A helical minibinder against a cAMP-binding domain

The target was a cAMP-binding domain from Lewinellaceae, of the kind found in CRP and in the regulatory subunits of cAMP-dependent protein kinases.

Target sequence: MLSPLKTLHDYIQEHQLWQKTIVLKRGDYLHMADDLDDNIYYVVGGTLQSFVLVNDEEQIIRFGYEGDFFTAIDCFISGQPTILYAQAIRKCTLKMIRKSDYIKHIAEQPELSSLWQNIMSWMIIGQLEREIDLLTNDPAERYRRVLERSPRLFQEIPAKYIANYLRMTAETLSRIRRS

Starting binder, 68 residues: MRRKLSPEEREARRRERRRLRRKFERIFEALAERVRESGGLDALFYASALITFILIYLIVLGDDDDDD

This is the structural model for those sequences.
């Protein structure tokens, strides 16, 4: 879904509402667990991962590619410190807008109501699809679901991150891909 | 694990899991409050986010020890 996200980006750009440009080298963190980061980011270039970490084990939640908006969703919604890490998998350039400025200048604008409803509906559907991924016990079915929905992930993301995202070993992923 | 963890290492891992569980619980409470306060698409979005975080919790912490 490029058109509504591009329309949102162009609105922010046209009204000069971007507040900061951030450059991350590969491996740099945008934020870490326990940060209060409720900013909205736009990925101009590069790729981010978002994950939960427990006892040195990562579980990837999502990726952010060029053209995506990216947030610590738990912090943005709840105001609680995030449990998520966001990290550049390769060099990233991001634009940023603060939550307060987004709400004041964009979320409450009547002329953007239809755009916002379309984006919100798309985000709900995306969350539902991920929920179904997480509930799917068969690794081959998880792979098939995600490949159909997000072929870009398999084109742009190194295999070890894909395997983690799909909750399988790299060997299992390799075996499934050959079949 | 290929090597055994010491008792201190096992306890440290349990402490970290308990700490993370409490963080998830705060997020669950906050999202549930957002659902109760909201209507329409907003409520559906917050409810979907809540379910997603519950599933993540079960995946990363679901096989905890009984010593909480």
């Amino acid at each position: 879904m490029l058109s509504p996200l591009k329309t949102l980006h162009d609105y922010i750009q046209e009204h000069q509402l971007w507040q900061k440009t951030i450059v991350l080298k590969r491996g740099d963190y945008l934020h870490m667990a326990d940060d209060l980061d409720d900013n909205i980011y736009y990925v101009v270039g590069g790729t981010l991962q978002s994950f939960v970490l427990v006892n040195d084990e990562e579980q990837i939640i999502r990726f952010g590619y060029e053209g995506d908006f990216f947030t610590a969703i738990d912090c943005f919604i709840s105001g609680q410190p995030t449990i998520l890490y966001a990290q550049a998998i390769r060099k990233c350039t991001l634009k940023m807008i603060r939550k307060s400025d987004y709400i004041k200048h964009i979320a409450e604008q009547p002329e953007l109501s239809s755009l916002w409803q379309n984006i919100m509906s798309w985000m709900i559907i995306g969350q539902l699809e991920r929920e179904i991924d997480l509930l799917t016990n068969d690794p081959a079915e998880r792979y098939r679901r995600v490949l159909e929905r997000s072929p870009r992930l398999f084109q742009e993301i190194p295999a070890k991150y894909i395997a983690n995202y799909l909750r399988m070993t790299a060997e299992t992923l390799s075996r499934i891909r050959r079949s | 694990m290929r090597r055994k963890l010491s008792p201190e290492e096992r306890e440290a891992r349990r402490r970290e899991r308990r700490r993370l569980r409490r963080k998830f619980e705060r997020i669950f409470e906050a999202l549930a409050e957002r659902v109760r306060e909201s209507g329409g698409l907003d409520a559906l979005f917050y409810a979907s986010a809540l379910i997603t975080f519950i599933l993540i919790y079960l995946i990363v912490l679901g096989d905890d020890d009984d010593d909480d």

The site on the target included a hydrophobic helical surface formed by Ile73, Ile77, Met120, Met123 and Ile124. The polar Gln127 and Glu131 came next, followed by Leu134 and Leu135, while strands and loops contributed residues such as Val54, Asn55, Gln59, Ile83 and Arg167. The binder laid two helices across this site.

Each step made one edit to the working design, the best binder found up to that point. All structures and outcomes described here were computed, and none was tested in the laboratory.

The first step put asparagine in place of Arg13, a residue of the binder's first helix that rested against the target's Asn55. Predicted binding was essentially unchanged, and the edit was not kept. Asparagine also reached Asn55, which suggests that a shorter, neutral side chain could supply this contact.

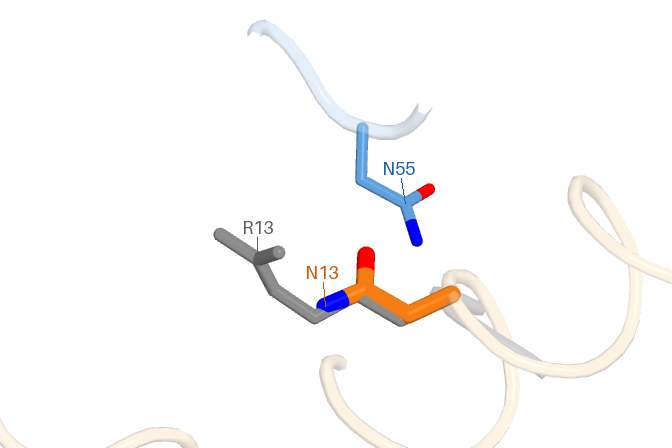
Asparagine in place of binder Arg13 near target Asn55, with the old side chain gray, the new one orange and the target's residues blue. These views use one predicted model apiece and draw its polar contacts as dashes; some don't hold up in repeat predictions, and the text doesn't count them.

On the second helix, isoleucine was tried in place of Leu55, which lay against the target's Glu131, Leu134 and Leu135. This made no appreciable difference to predicted binding, so leucine stayed. Isoleucine met the same partners, probably because the two isomers share their volume and hydrophobicity.

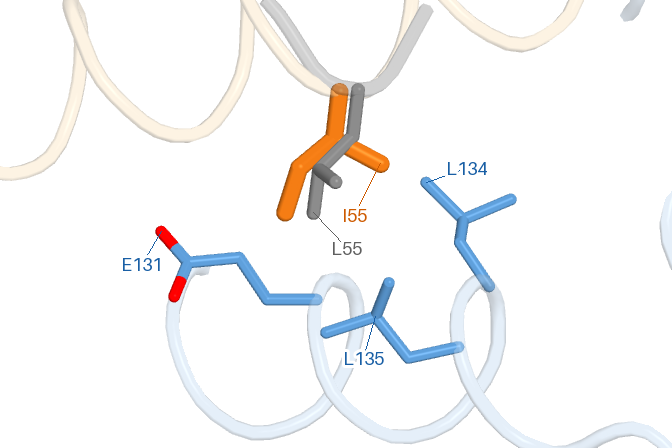
Isoleucine in place of binder Leu55, with target Glu131, Leu134 and Leu135.

Next came leucine in place of Phe45, whose ring extended from the second helix among the target's Ile73, Ile77, Met120, Met123, Ile124 and Gln127. Predicted binding was far weaker, and phenylalanine was retained. The variant could not be placed reliably on the target. Leucine is hydrophobic too, so the likely shortfall was in size and shape: a broad ring can span surfaces that a smaller side chain cannot.

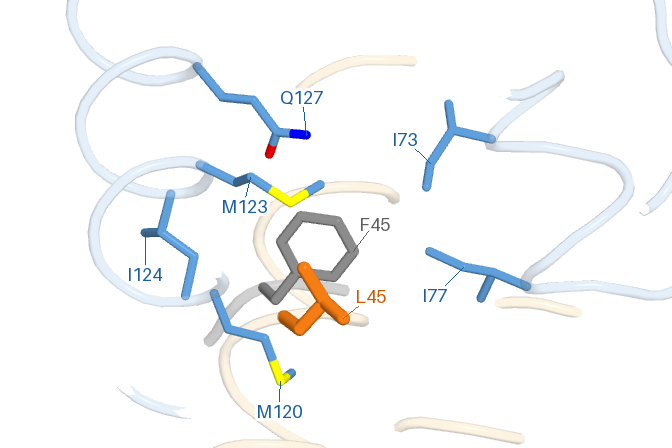
Leucine in place of binder Phe45, with target Ile73, Ile77, Met120, Met123, Ile124 and Gln127.

One helical turn away, glutamate went in place of Leu41, which touched the target's Gln117, Met120 and Ile124. The edit was predicted to weaken binding greatly and was discarded. No dependable bound arrangement emerged. A carboxylate pressed against methionine and isoleucine would give up water without gaining a countercharge, a plausible cause of the loss.

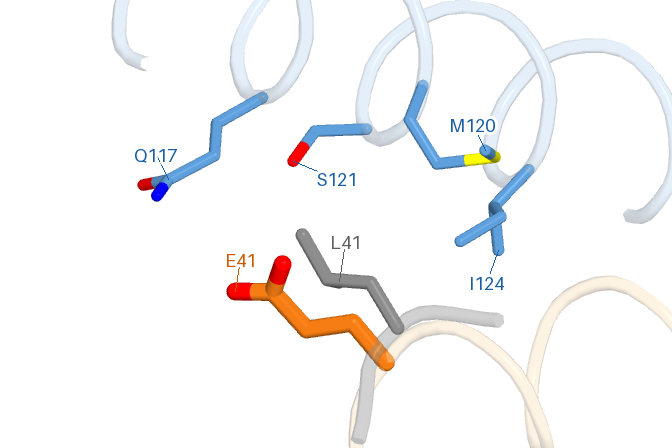
Glutamate in place of binder Leu41, overlaid on the earlier design's pose, with target Gln117, Met120, Ser121 and Ile124.

The following step put tyrosine in place of Leu55, again beside the target's Glu131, Leu134 and Leu135. Binding was predicted to be much weaker, and the working design kept its leucine. The complex was too uncertain for new contacts to be assigned. Since isoleucine had been tolerated, the bulk of the ring or its polar hydroxyl may have been unsuited to this spot.

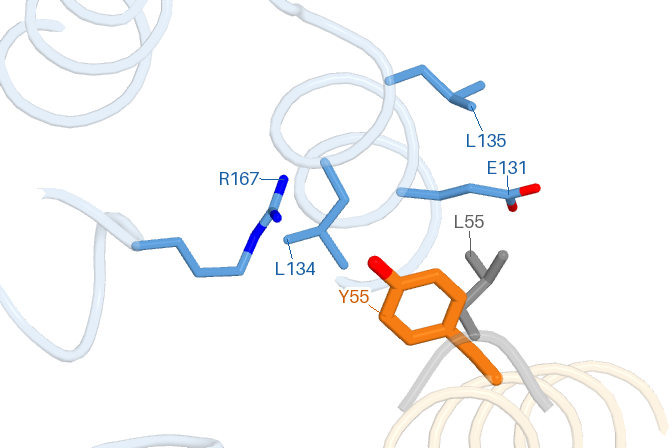
Tyrosine in place of binder Leu55, with target Glu131, Leu134, Leu135 and Arg167.

On the first helix, phenylalanine was introduced in place of Arg26, which only grazed the target's Gln80. Predicted binding stayed about level, and the edit was set aside. The ring found no consistent partner, and the binder's Phe45 lost its contact with target Ile77. Position 26 seemed too peripheral for added hydrophobic surface to be useful.

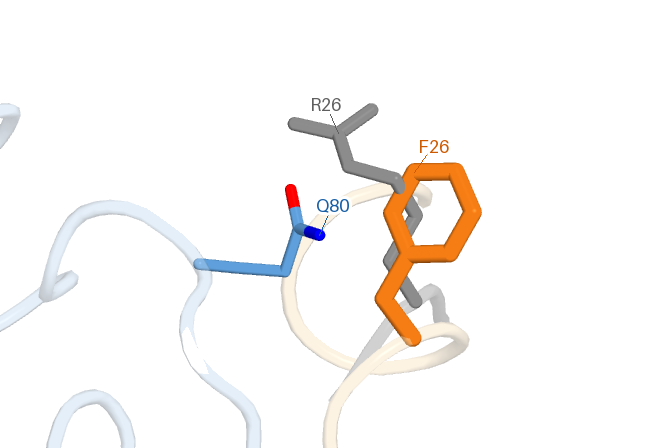
Phenylalanine in place of binder Arg26, with target Gln80.

Phenylalanine was then tried in place of Leu20, a first-helix residue lying against the target's Val54 and Ile83. Predicted binding was weaker, so leucine remained. The ring kept both partners, but contacts shifted elsewhere. The binder's Glu16, Ile27 and Ile56 gained contacts with the target's Val54, Gln80 and Val52, respectively, while its Phe24, Leu44 and Phe45 lost theirs with the target's Ile83, Ile124 and Gln127. The larger side chain may have altered how both helices sat, at the expense of more useful packing.

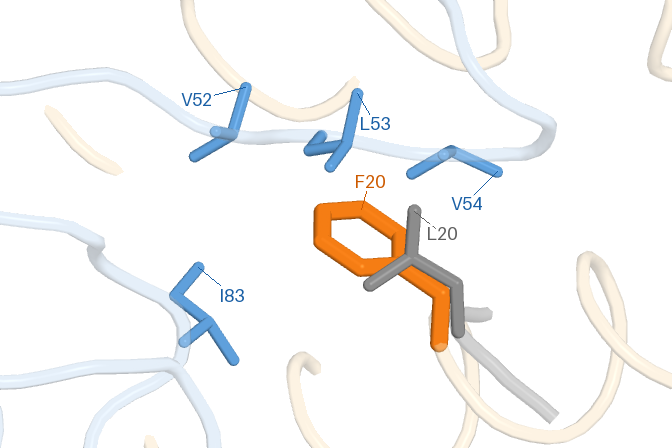
Phenylalanine in place of binder Leu20, with target Val52, Leu53, Val54 and Ile83.

Another step put lysine in place of Arg26, at its glancing contact with the target's Gln80. There was little change in predicted binding, and arginine stayed. Lysine brushed Gln80 just as lightly. Together with the phenylalanine result, this implied that little depended on the side chain here.

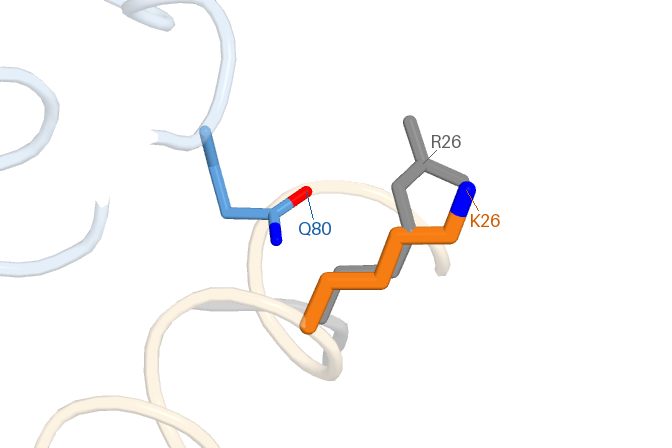
Lysine in place of binder Arg26, with target Gln80.

Farther along the first helix, glycine went in place of Ala30, which rested on the target's Ser78. The edit was predicted to strengthen binding and became part of the working design. Glycine made only faint contact with Ser78, so the contacts did not explain the gain. Removing the methyl group might have eased a close approach, although glycine usually costs a helix some stability.

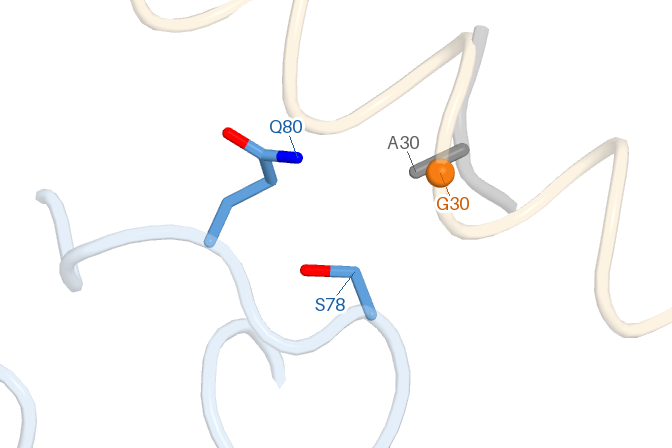
Glycine in place of binder Ala30, with target Ser78 and Gln80.

With Gly30 now in the binder, asparagine was tried again in place of Arg13, which still touched the target's Asn55. This time predicted binding was weaker, and arginine was retained. Asparagine kept the Asn55 contact, and the binder's Leu31 gained one with target Ser78, neither of which accounted for the decline. The edit's effect apparently depended on the rest of the sequence.

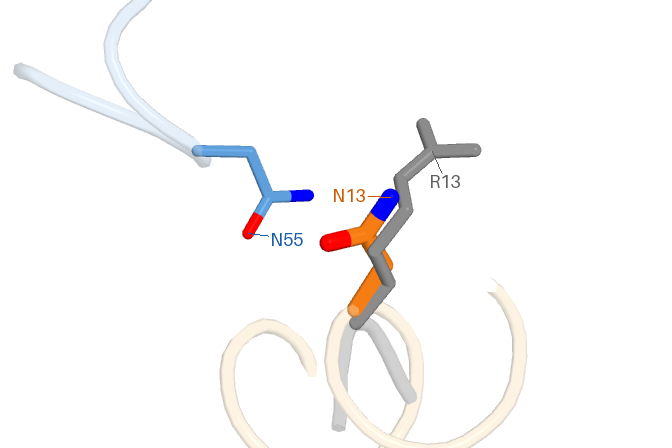
Asparagine in place of binder Arg13, with target Asn55.

Isoleucine was next put in place of Leu41, against the target's Gln117, Met120 and Ile124. Predicted binding held steady, and the edit was not adopted. Isoleucine kept those partners and added target Ser121, while the binder's Leu44 lost touch with target Ile124. Set beside the glutamate result, this suggested that hydrophobic character mattered more here than exact branching.

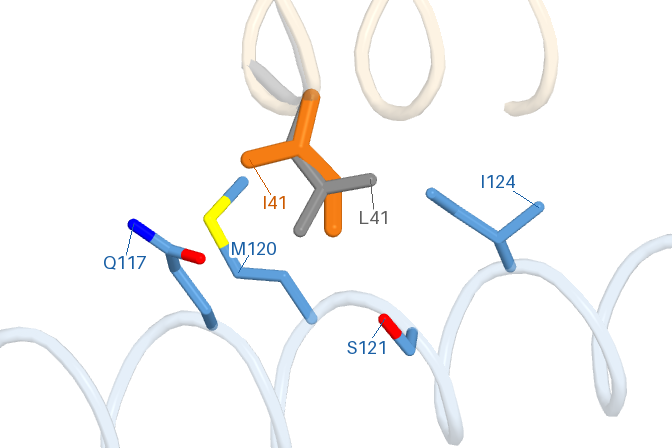
Isoleucine in place of binder Leu41, with target Gln117, Met120, Ser121 and Ile124.

Near the end of the second helix, tyrosine went in place of Val60, which in the working design touched the target's Gln59. Predicted binding was stronger, and the edit was carried forward with Gly30. Tyrosine kept that contact and also reached target Arg167. Elsewhere, binder Phe24 met target Val52, and binder Glu16 came near the similarly charged target Asp56. Aromatic rings pack well against the flat ends of glutamine and arginine, and the added packing probably outweighed any repulsion.

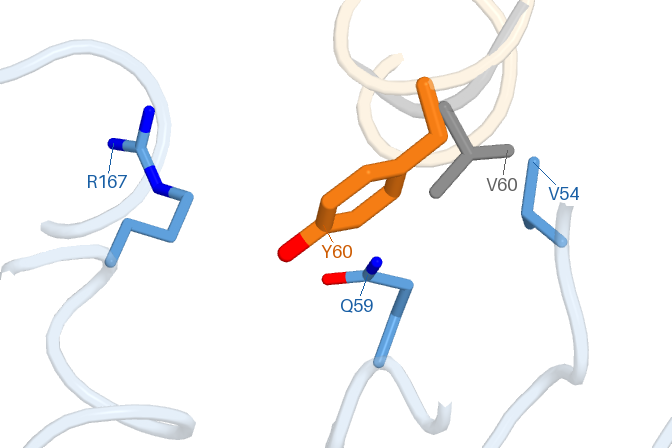
Tyrosine in place of binder Val60, with target Val54, Gln59 and Arg167.

The next step placed arginine in place of Ile51, a second-helix residue in contact with the target's Glu131. It was predicted to weaken binding sharply, and isoleucine stayed. Arginine formed a salt bridge with Glu131, but the binder's Ser48 lost its hydrogen bond to that glutamate. Binder Ser48 and Phe45 also lost their packing against target Gln127, with Ser48 now touching target Ile124. The new ion pair appeared to disrupt an arrangement worth more than itself.

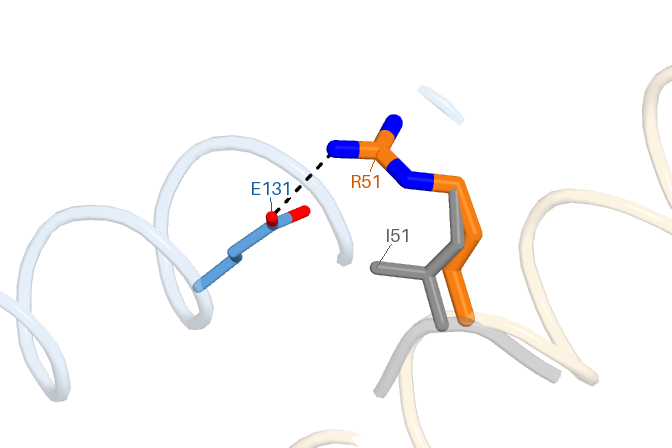
Arginine in place of binder Ile51, with target Glu131.

In the binder's N-terminal loop, asparagine was tried in place of Arg2, which had no lasting contact with the target. Predicted binding was much the same, and the working design was left as it stood. Asparagine found no partner either, presumably because it lay too far from the site.

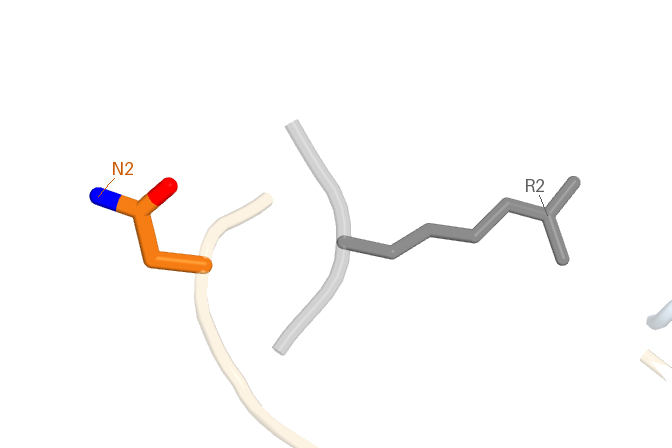
Asparagine in place of binder Arg2, with the old binder overlaid on the new pose and no target residue close enough to draw.

Arginine was then put in place of Tyr60, whose side chain lay against the target's Gln59 and Arg167. Predicted binding became far weaker, so tyrosine was kept. The variant's position on the target was left uncertain. Because valine and tyrosine had both been accommodated, repulsion from the positively charged Arg167 was a reasonable explanation.

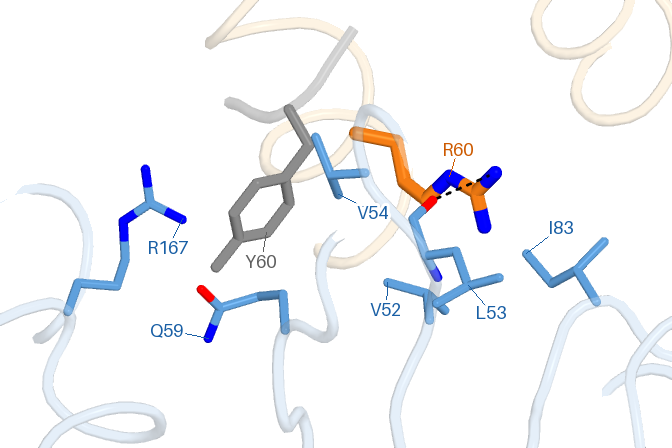
Arginine in place of binder Tyr60, with target residues including Val54, Gln59 and Arg167.

The best design overall carried glycine in place of Ala30 and tyrosine in place of Val60. Its predicted binding was stronger than that of the starting binder, and its interface was modelled with confidence.

Final sequence: MRRKLSPEEREARRRERRRLRRKFERIFEGLAERVRESGGLDALFYASALITFILIYLIYLGDDDDDD

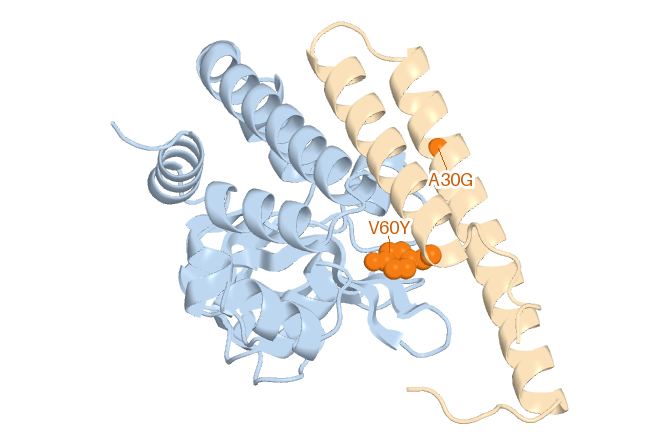
The whole final complex, with the target pale blue, the binder pale orange and the side chains that differ from the start as orange spheres.

Against this target, the predictions favored a binder anchored by its second helix: phenylalanine at position 45 across the hydrophobic surface, leucine or isoleucine at 41 and 55, and tyrosine at 60 against the target's Gln59 and Arg167. They also favored keeping binder Ile51 beside the hydrogen bonds that binder Ser48 and Thr52 made to target Glu131. On the first helix, they preferred leucine at 20, glycine at 30 and, alongside that glycine, arginine at 13. Binder positions 2 and 26 were indifferent to the edits tried. The changes to avoid, on these predictions, were a smaller side chain at 45, an aromatic ring at 20 or 55, a negative charge at 41, and arginine at 60 or at 51, even though the latter offered a salt bridge.